Biochemist: The target is a VOC family protein from Gammaproteobacteria: MKISTYLFFEDQSRAALTFYQQVLGGELEAMMTFADVPESEGLDVPPAYRDRIMHGCLRLENHLLMASDSMPGQPYEGIRGCSITLSPDSMADGERLFAALAEGGRVEMPLAQTFWALRFGSLVDRFGVSWMINCETP

The starting design is a 65-residue minibinder: SRRRLRPIFAELYEVEIGGREYLALKLVWRDEDGKHHAKLKFFPRDDPEAREKAERELREHWRQQ

Computed backbone of the complex, before any changes:
Amino acid sequence: MKISTYLFFEDQSRAALTFYQQVLGGELEAMMTFADVPESEGLDVPPAYRDRIMHGCLRLENHLLMASDSMPGQPYEGIRGCSITLSPDSMADGERLFAALAEGGRVEMPLAQTFWALRFGSLVDRFGVSWMINCETP
Amino acid sequence: SRRRLRPIFAELYEVEIGGREYLALKLVWRDEDGKHHAKLKFFPRDDPEAREKAERELREHWRQQ
Repeated sequence: MKISTYLFFEDQSRAALTFYQQVLGGELEAMMTFADVPESEGLDVPPAYRDRIMHGCLRLENHLLMASDSMPGQPYEGIRGCSITLSPDSMADGERLFAALAEGGRVEMPLAQTFWALRFGSLVDRFGVSWMINCETP
Repeated sequence: SRRRLRPIFAELYEVEIGGREYLALKLVWRDEDGKHHAKLKFFPRDDPEAREKAERELREHWRQQ
């Protein structure tokens, strides 16, 4: 059994997954737009939605990070009530990941030593995704 | 026996396009080779069978697990 993550954006899935590939590595296994999907019953996707991402997937070593953009008529309320935690293999990786993800976003808790972790911090990235870095390995 | 397709995601919601109302069905799955597939279908709301047709396709999607 494996756990995967599916994120929802209004229109930023391509930019977000591309950014996450630059920071985390991995392979973009899918980046399908609404225009890539076969027409149903002669209905065309409205022009404003053709380039939006219907389904995107970034494959990490042991995880799939997926995303899609809002469909026509779908209200978007942002991403709330969750955070993605990264547990880097070293403090150096933890510091690199925190700085990269925080660029263009906001730091909620600066990355620092705590009573439970060698490094811990939290941030919201430029796409509104909440992250925590928890490093217990030097 | 045949390998099954792995459903990933599905969503059914109401939409208006060009002044007409539809049920929009989004389906996403992964095949045995790891390739991702998607389908987007619109069922006109003025069809009295629209919800049944959309829900039947949604049930078939999840039954492939």

How does it sit?

Structural biologist: Three binder strands lie against the target's strands and neighboring loops. Binder Lys26 and His36 make hydrogen bonds, Arg30 forms a salt bridge, and hydrophobic side chains cover target residues including Leu43, Met54, Met66 and Met71. All structures and binding outcomes here are computed, not measured.

Biochemist: The first candidate gives the binder Ile17Leu, Lys39Glu, Lys41Glu and Phe42Trp. What happens?

Structural biologist: The set is predicted to be neutral. Leu17 adds target Pro46 and Pro72, Trp42 reaches target Val45, and binder Glu41 hydrogen-bonds to target Ser40. Two hydrogen bonds from the first strand disappear, perhaps offsetting those gains. The starting design remains the running best.

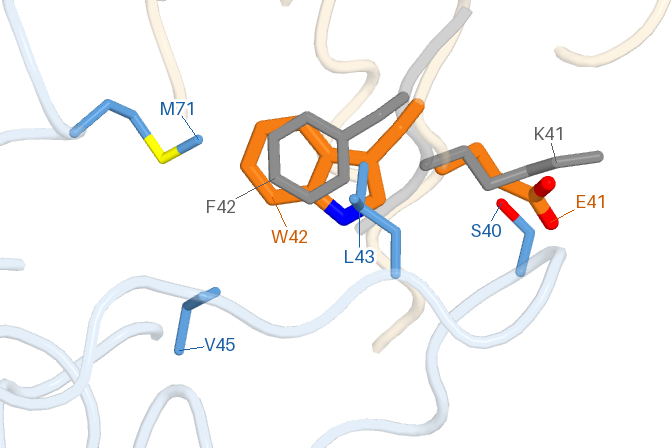
Phe42Trp and Lys41Glu near target Ser40, Leu43 and Val45, with old side chains gray, new ones orange and target residues blue. The close-ups each come from a single predicted structure, whose polar contacts are dashed; the text follows the consensus of the predictions, so the two can differ.

Biochemist: What about Ile8Leu, Glu11Asp, Phe43Arg and His61Phe?

Structural biologist: This candidate is predicted to bind more tightly and becomes the running best. Leu8 keeps target Met66 but leaves Tyr6, Asp11 gives up a hydrogen bond to target Gln74, and positions 43 and 61 make no lasting contact. The gain may lie elsewhere: binder Val15 now meets target Met71, and binder Glu16 forms a backbone hydrogen bond with target Pro72.

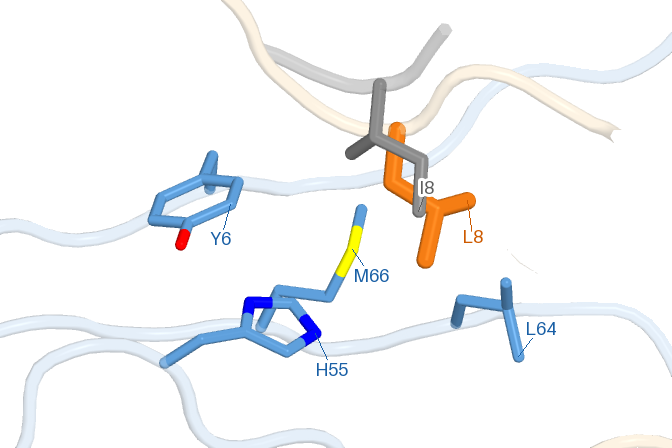
Ile8Leu beside target Tyr6, Leu64 and Met66.

Biochemist: On that background, Arg6Ala, Lys26His, Arg30Lys and Leu40Arg?

Structural biologist: The modelled interface deteriorates sharply. His26, shorter than lysine, loses the hydrogen bonds to target Ser68 and the Met54 backbone, and Lys30 loses the salt bridge to target Glu29. Arg40 gains hydrogen bonds but brings a charge against target Phe34 and Met54, which is probably costly.

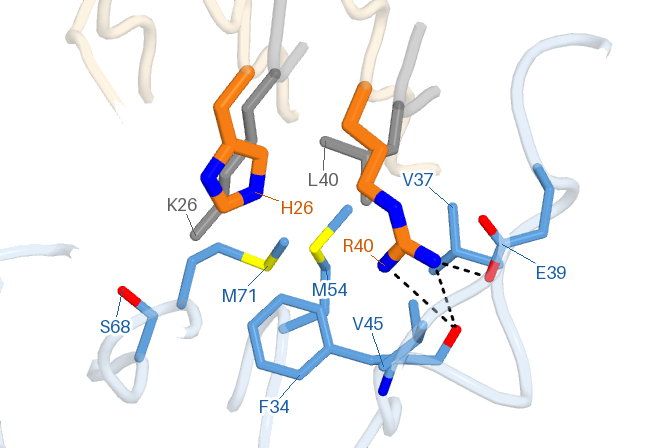
Leu40Arg and Lys26His near target Phe34, Met54 and Ser68.

Biochemist: And Tyr13Phe, Val28Ile and Arg43Phe?

Structural biologist: Predicted binding is essentially unchanged, so none is kept. Phe13 covers target Met71 and Gln74 as tyrosine does, suggesting the hydroxyl is dispensable. Ile28 adds target Met54 to its His55 contact, while position 43 stays off the interface.

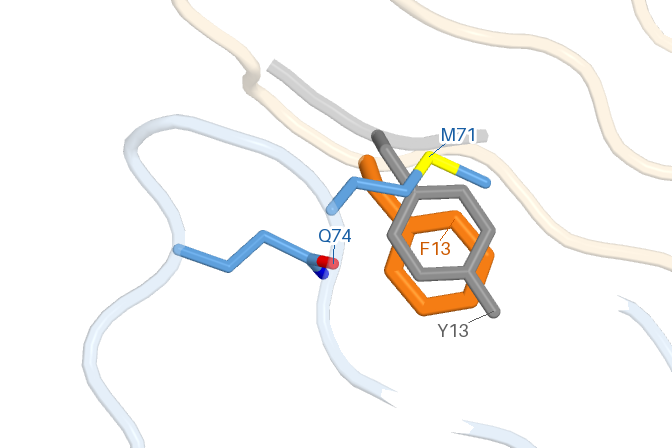
Tyr13Phe with target Met71 and Gln74.

Biochemist: How do Glu14Tyr, Glu16Gln, Tyr22Glu and Ala38Arg fare?

Structural biologist: They are predicted to diminish binding. Glu22 abandons the hydrophobic contact with target Leu43, and position 14 loses its backbone hydrogen bond to target Gln74. Arg38 reaches more target residues than alanine, but its charge may be unwelcome between target Met32 and Met54.

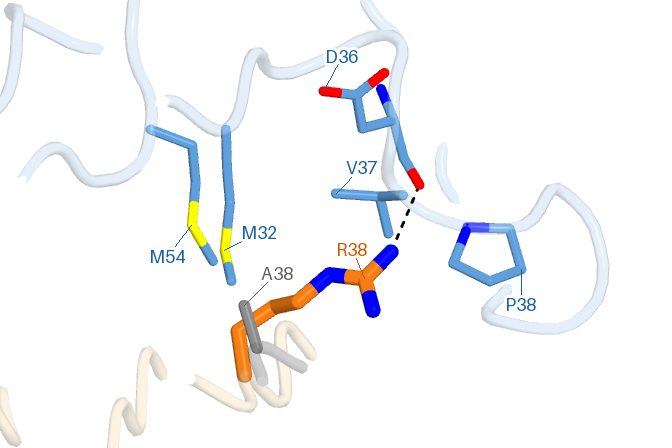
Ala38Arg among target Met32, Asp36, Val37, Pro38 and Met54.

Biochemist: Suppose Tyr13Phe and Val28Ile come with Lys26Arg.

Structural biologist: The calculation has no real preference, and the running best stands. Arg26 preserves the hydrogen bonds to target Ser68 and the Met54 backbone, though it leaves Met71. Another long, positive donor can apparently serve here.

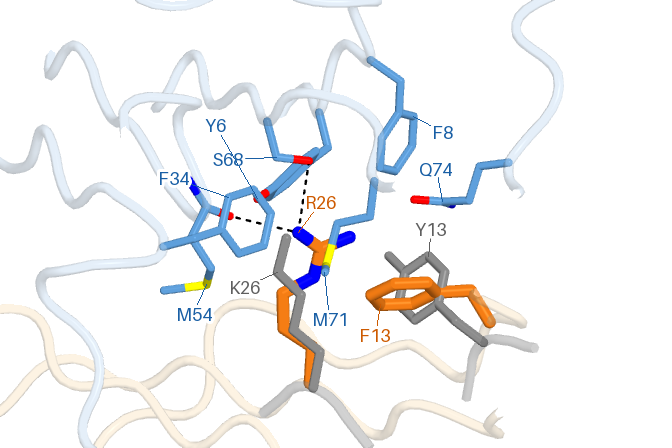
Lys26Arg and Tyr13Phe near target Met54, Ser68, Met71 and Gln74.

Biochemist: What of Leu8Ile, Glu14Ser and Arg30Tyr?

Structural biologist: That candidate is predicted to bind more weakly. Ile8 still touches target Met66, but Ser14 and Tyr30 both lose hold of the target. The salt bridge to target Glu29 and the backbone bonds to Gln74 and Pro72 go, plausibly loosening both ends of the interface.

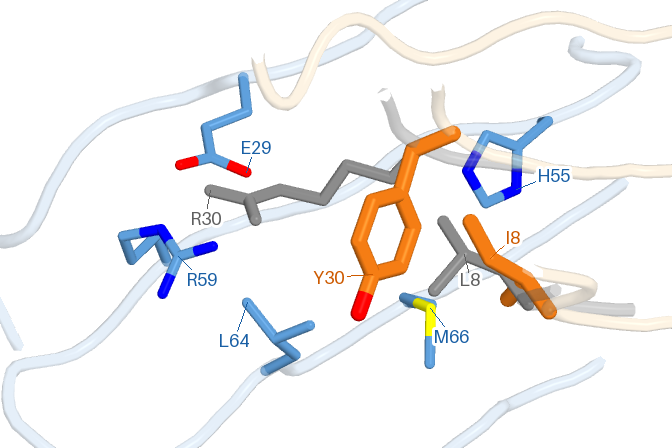
Leu8Ile and Arg30Tyr near target Glu29, Arg59 and Met66.

Biochemist: Next come Val15Phe, Ala38Thr and Lys41Leu.

Structural biologist: They are strongly disfavored by the calculation. Phe15 moves from target Met71 to Pro72 and Gly73, and neighboring binder Glu16 loses its backbone bond, as though the ring displaces the strand. Thr38 adds a branched, polar group against target Met32 and Met54 without finding new partners.

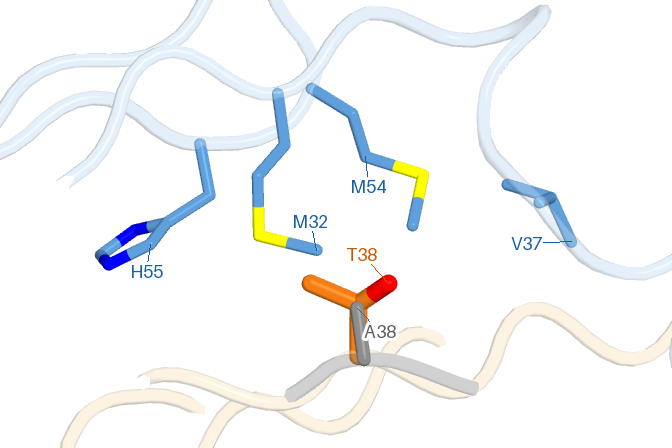
Ala38Thr beside target Met32 and Met54.

Biochemist: And Ile17Met, Lys26Phe, Lys41Asn and Phe42Lys?

Structural biologist: Together they are predicted to be deleterious. Phe26 still rests on target Met54, but its ring cannot replace lysine's hydrogen bonds. Met17 loses target Pro46 and Pro72, and Lys42 trades packing against target Leu43 for a hydrogen bond to the Gly42 backbone, thinning that loop's hydrophobic cover.

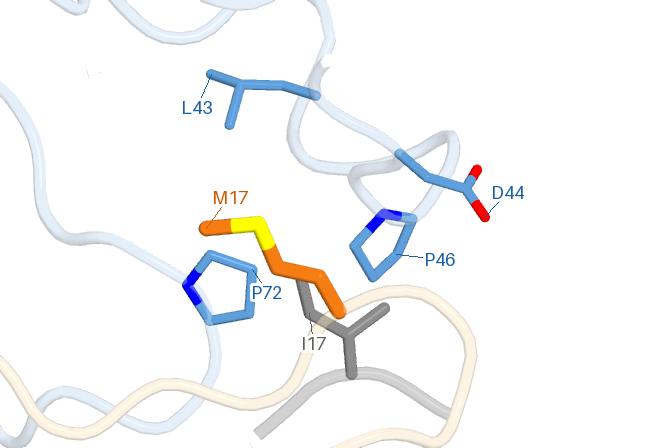
Ile17Met near target Leu43, Pro46 and Pro72.

Biochemist: What do Leu8Phe, Tyr13Arg and Val28Ala do?

Structural biologist: Predicted binding falls steeply. Each keeps its target partners, and binder Phe8 even adds target Leu64, so the direct contacts explain little. Further along the first strand, however, Val15 leaves target Met71 and Glu16 loses its bond to target Pro72, suggesting a shifted fit.

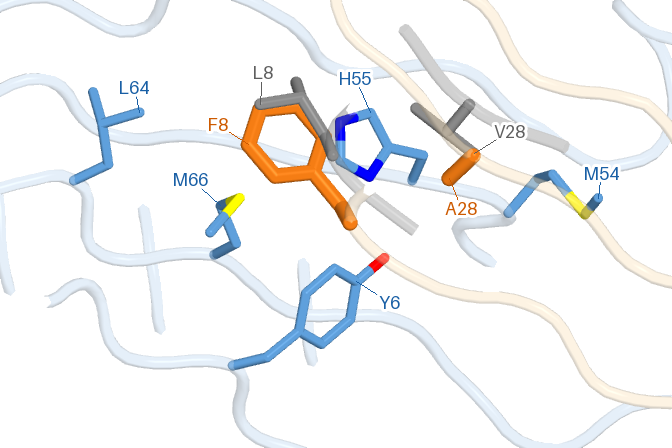
Leu8Phe and Val28Ala near target His55, Leu64 and Met66.

Biochemist: How about Ile17Lys, Lys26Arg and Leu40Ala?

Structural biologist: This candidate is predicted to bind far more weakly. Ala40 no longer reaches target Phe34, and Lys17 keeps target Leu43 but loses both prolines. Arg26 now bonds to the target's Asp69 backbone instead. Since an earlier candidate tolerates that arginine, the lost hydrophobic packing is the likelier cause.

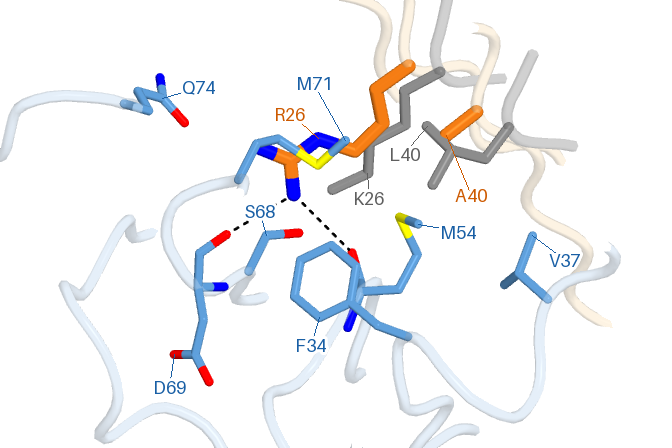
Lys26Arg and Leu40Ala near target Phe34, Met54 and Asp69.

Biochemist: What about Tyr13Phe with Leu27Gln?

Structural biologist: The pair is predicted to boost binding and is carried into the running best. Phe13 keeps target Met71 and Gln74, and Gln27 has no persistent target contact. Binder Lys26 gains a hydrogen bond to target Tyr6, while binder Phe42 reaches target Met71. Tyr13Phe also appears in neutral candidates, so Gln27 may help indirectly, but neither mutation is isolated.

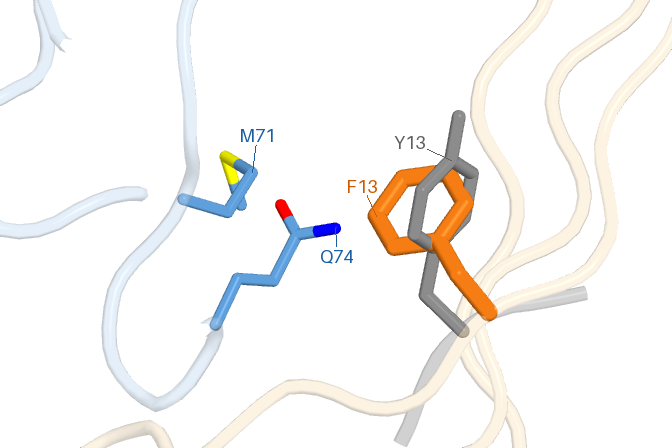
Tyr13Phe against target Met71 and Gln74.

Biochemist: From there, Leu8Gly, Phe13Ile, Arg30Tyr and Phe42Leu?

Structural biologist: The modelled interface deteriorates badly. Gly8 has no side chain to cover target Leu64 and Met66, Ile13 and Leu42 both lose target Met71, and Tyr30 forfeits the salt bridge. Several supports vanish together, so the blame cannot be divided.

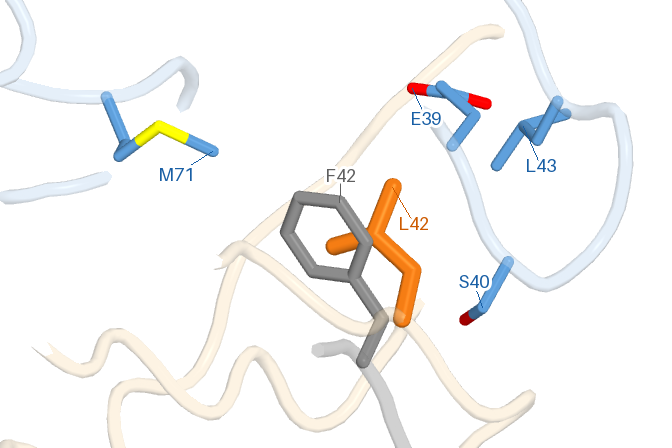
Phe42Leu near target Glu39, Leu43 and Met71.

Biochemist: And Phe9Leu, Ile17Val and Leu40His?

Structural biologist: The calculation disfavors them. Leu9 retains target Tyr6 and Phe8, but the shorter Val17 loses target Pro46. His40 hydrogen-bonds to target Ser40, yet its polar ring may suit target Phe34 less well than leucine does. Binder Lys26 also loses its bond to target Tyr6.

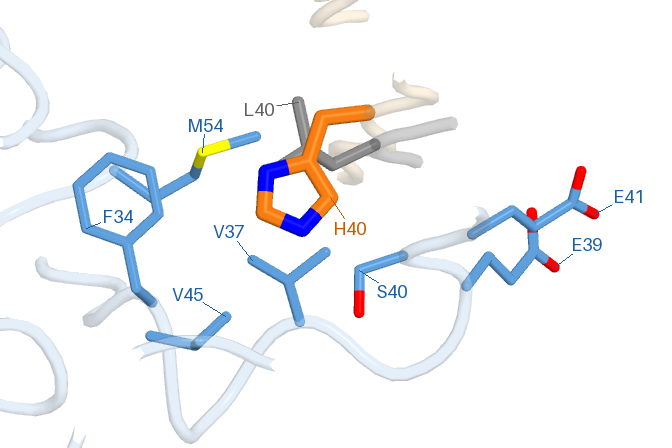
Leu40His among target Phe34, Ser40 and Met54.

Biochemist: What follows from Leu8Val, Arg30Ser, Gly34Pro and Lys39Glu?

Structural biologist: Weaker binding is predicted. Val8 keeps target Met66 but falls short of Leu64, and Ser30 cannot make the salt bridge to target Glu29. Pro34 leans on that glutamate without supplying a charge, while position 39 still only grazes the target.

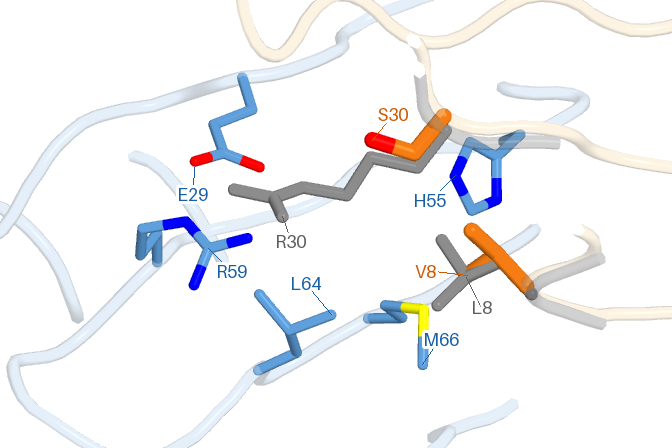
Leu8Val and Arg30Ser near target Glu29, Leu64 and Met66.

Biochemist: Now Phe13Met, Arg30Lys and Lys41Val?

Structural biologist: These are predicted to diminish binding. Lys30 retains the salt bridge this time, so that bridge alone is not enough. Met13 holds target Met71 but loses Gln74, perhaps for want of a flat ring, and Val41 puts a nonpolar group against target Glu41.

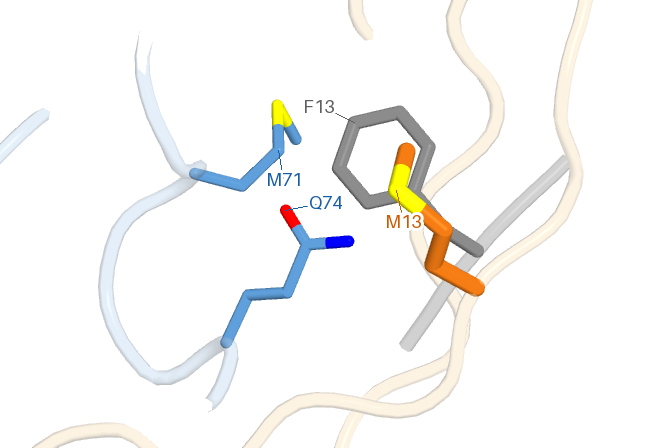
Phe13Met beside target Met71 and Gln74.

Biochemist: And Val15Leu, Ile17Ala and Arg30Asn?

Structural biologist: The combination is predicted to be strongly deleterious. Leu15 loses target Gln74, Ala17 loses target Pro46, and the backbone bond to target Pro72 between them disappears. Asn30, short and uncharged, no longer engages target Glu29.

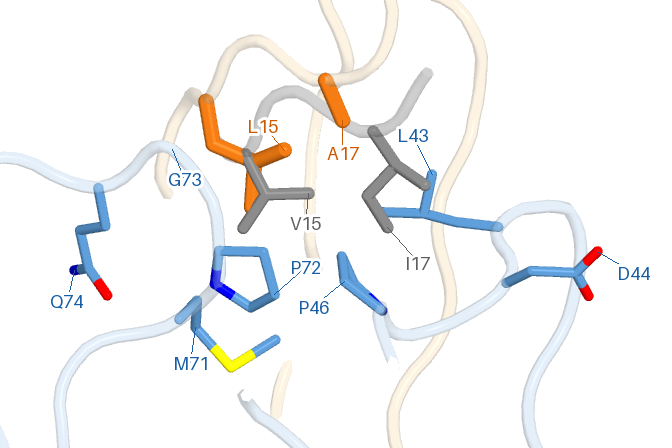
Val15Leu and Ile17Ala near target Leu43, Pro46, Met71 and Gln74.

Biochemist: How do Glu14Gln, Glu16Asp, Arg30Gln and Ala38Val compare?

Structural biologist: They are heavily disfavored by the calculation. Asp16 loses the backbone bond to target Pro72, and Gln30 reduces the salt bridge to a plain hydrogen bond. Val38 trades target Val37 for His55 while binder Leu40 slips off target Phe34, hinting that position 38 has little spare room.

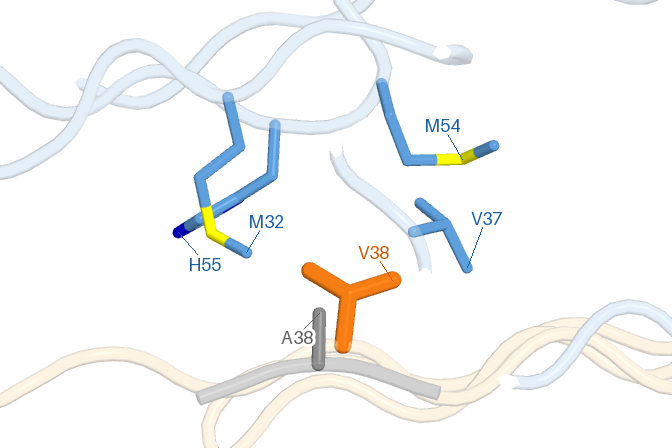
Ala38Val among target Met32, Val37, Met54 and His55.

Biochemist: What about Arg3Lys, Val28Ile and Gly34Lys?

Structural biologist: The modelled interface improves, and all three join the running best. Ile28 extends its packing from target His55 to Met54. Lys34 lies against target Arg59 despite their like charges, and Lys3 stays clear of the target. Val28Ile also occurs in neutral candidates, so it cannot simply take the credit.

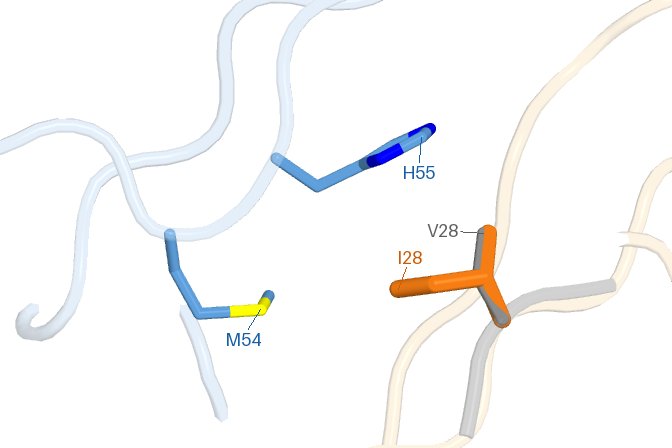
Val28Ile against target Met54 and His55.

Biochemist: Which design is best overall?

Structural biologist: That last one, which is predicted to bind far more tightly than the start, with a confidently modelled interface. It carries Arg3Lys, Ile8Leu, Glu11Asp, Tyr13Phe, Leu27Gln, Val28Ile, Gly34Lys, Phe43Arg and His61Phe.

Its sequence is: SRKRLRPLFADLFEVEIGGREYLALKQIWRDEDKKHHAKLKFRPRDDPEAREKAERELREFWRQQ

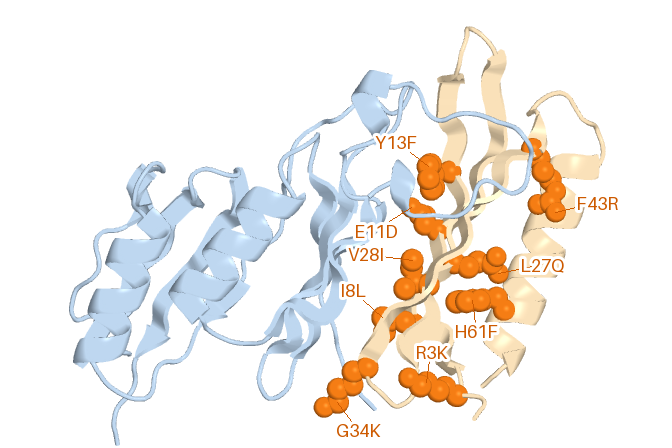
The final complex, with the target pale blue, the binder pale orange and side chains that differ from the start as orange spheres.

Biochemist: So what does this target want from a binder?

Structural biologist: The predictions favor hydrophobic packing around a few polar anchors, though mutations come in groups, so each preference is an inference. The anchors are binder Lys26, donating hydrogen bonds to target Tyr6, Ser68 and the Met54 backbone; Arg30, paired with target Glu29; and His36, never varied, bonding to target Glu29 and His55. A backbone bond also ties binder Glu16 to target Pro72.

For packing, they favor leucine at binder position 8 on target Met66, an aromatic ring at 13 and valine at 15 on target Met71, and isoleucine or valine at 28 on target His55. Binder Ile17, Tyr22 and Phe42 surround target Leu43, a small Ala38 fits against target Met32 and Met54, and Leu40 covers target Phe34.

The calculation disfavors candidates that enlarge position 15 or 38, shrink 8 or 17, put polar side chains at 40, remove the long donor at 26 or replace Arg30. Extra contacts seldom appear to make up for losing these features.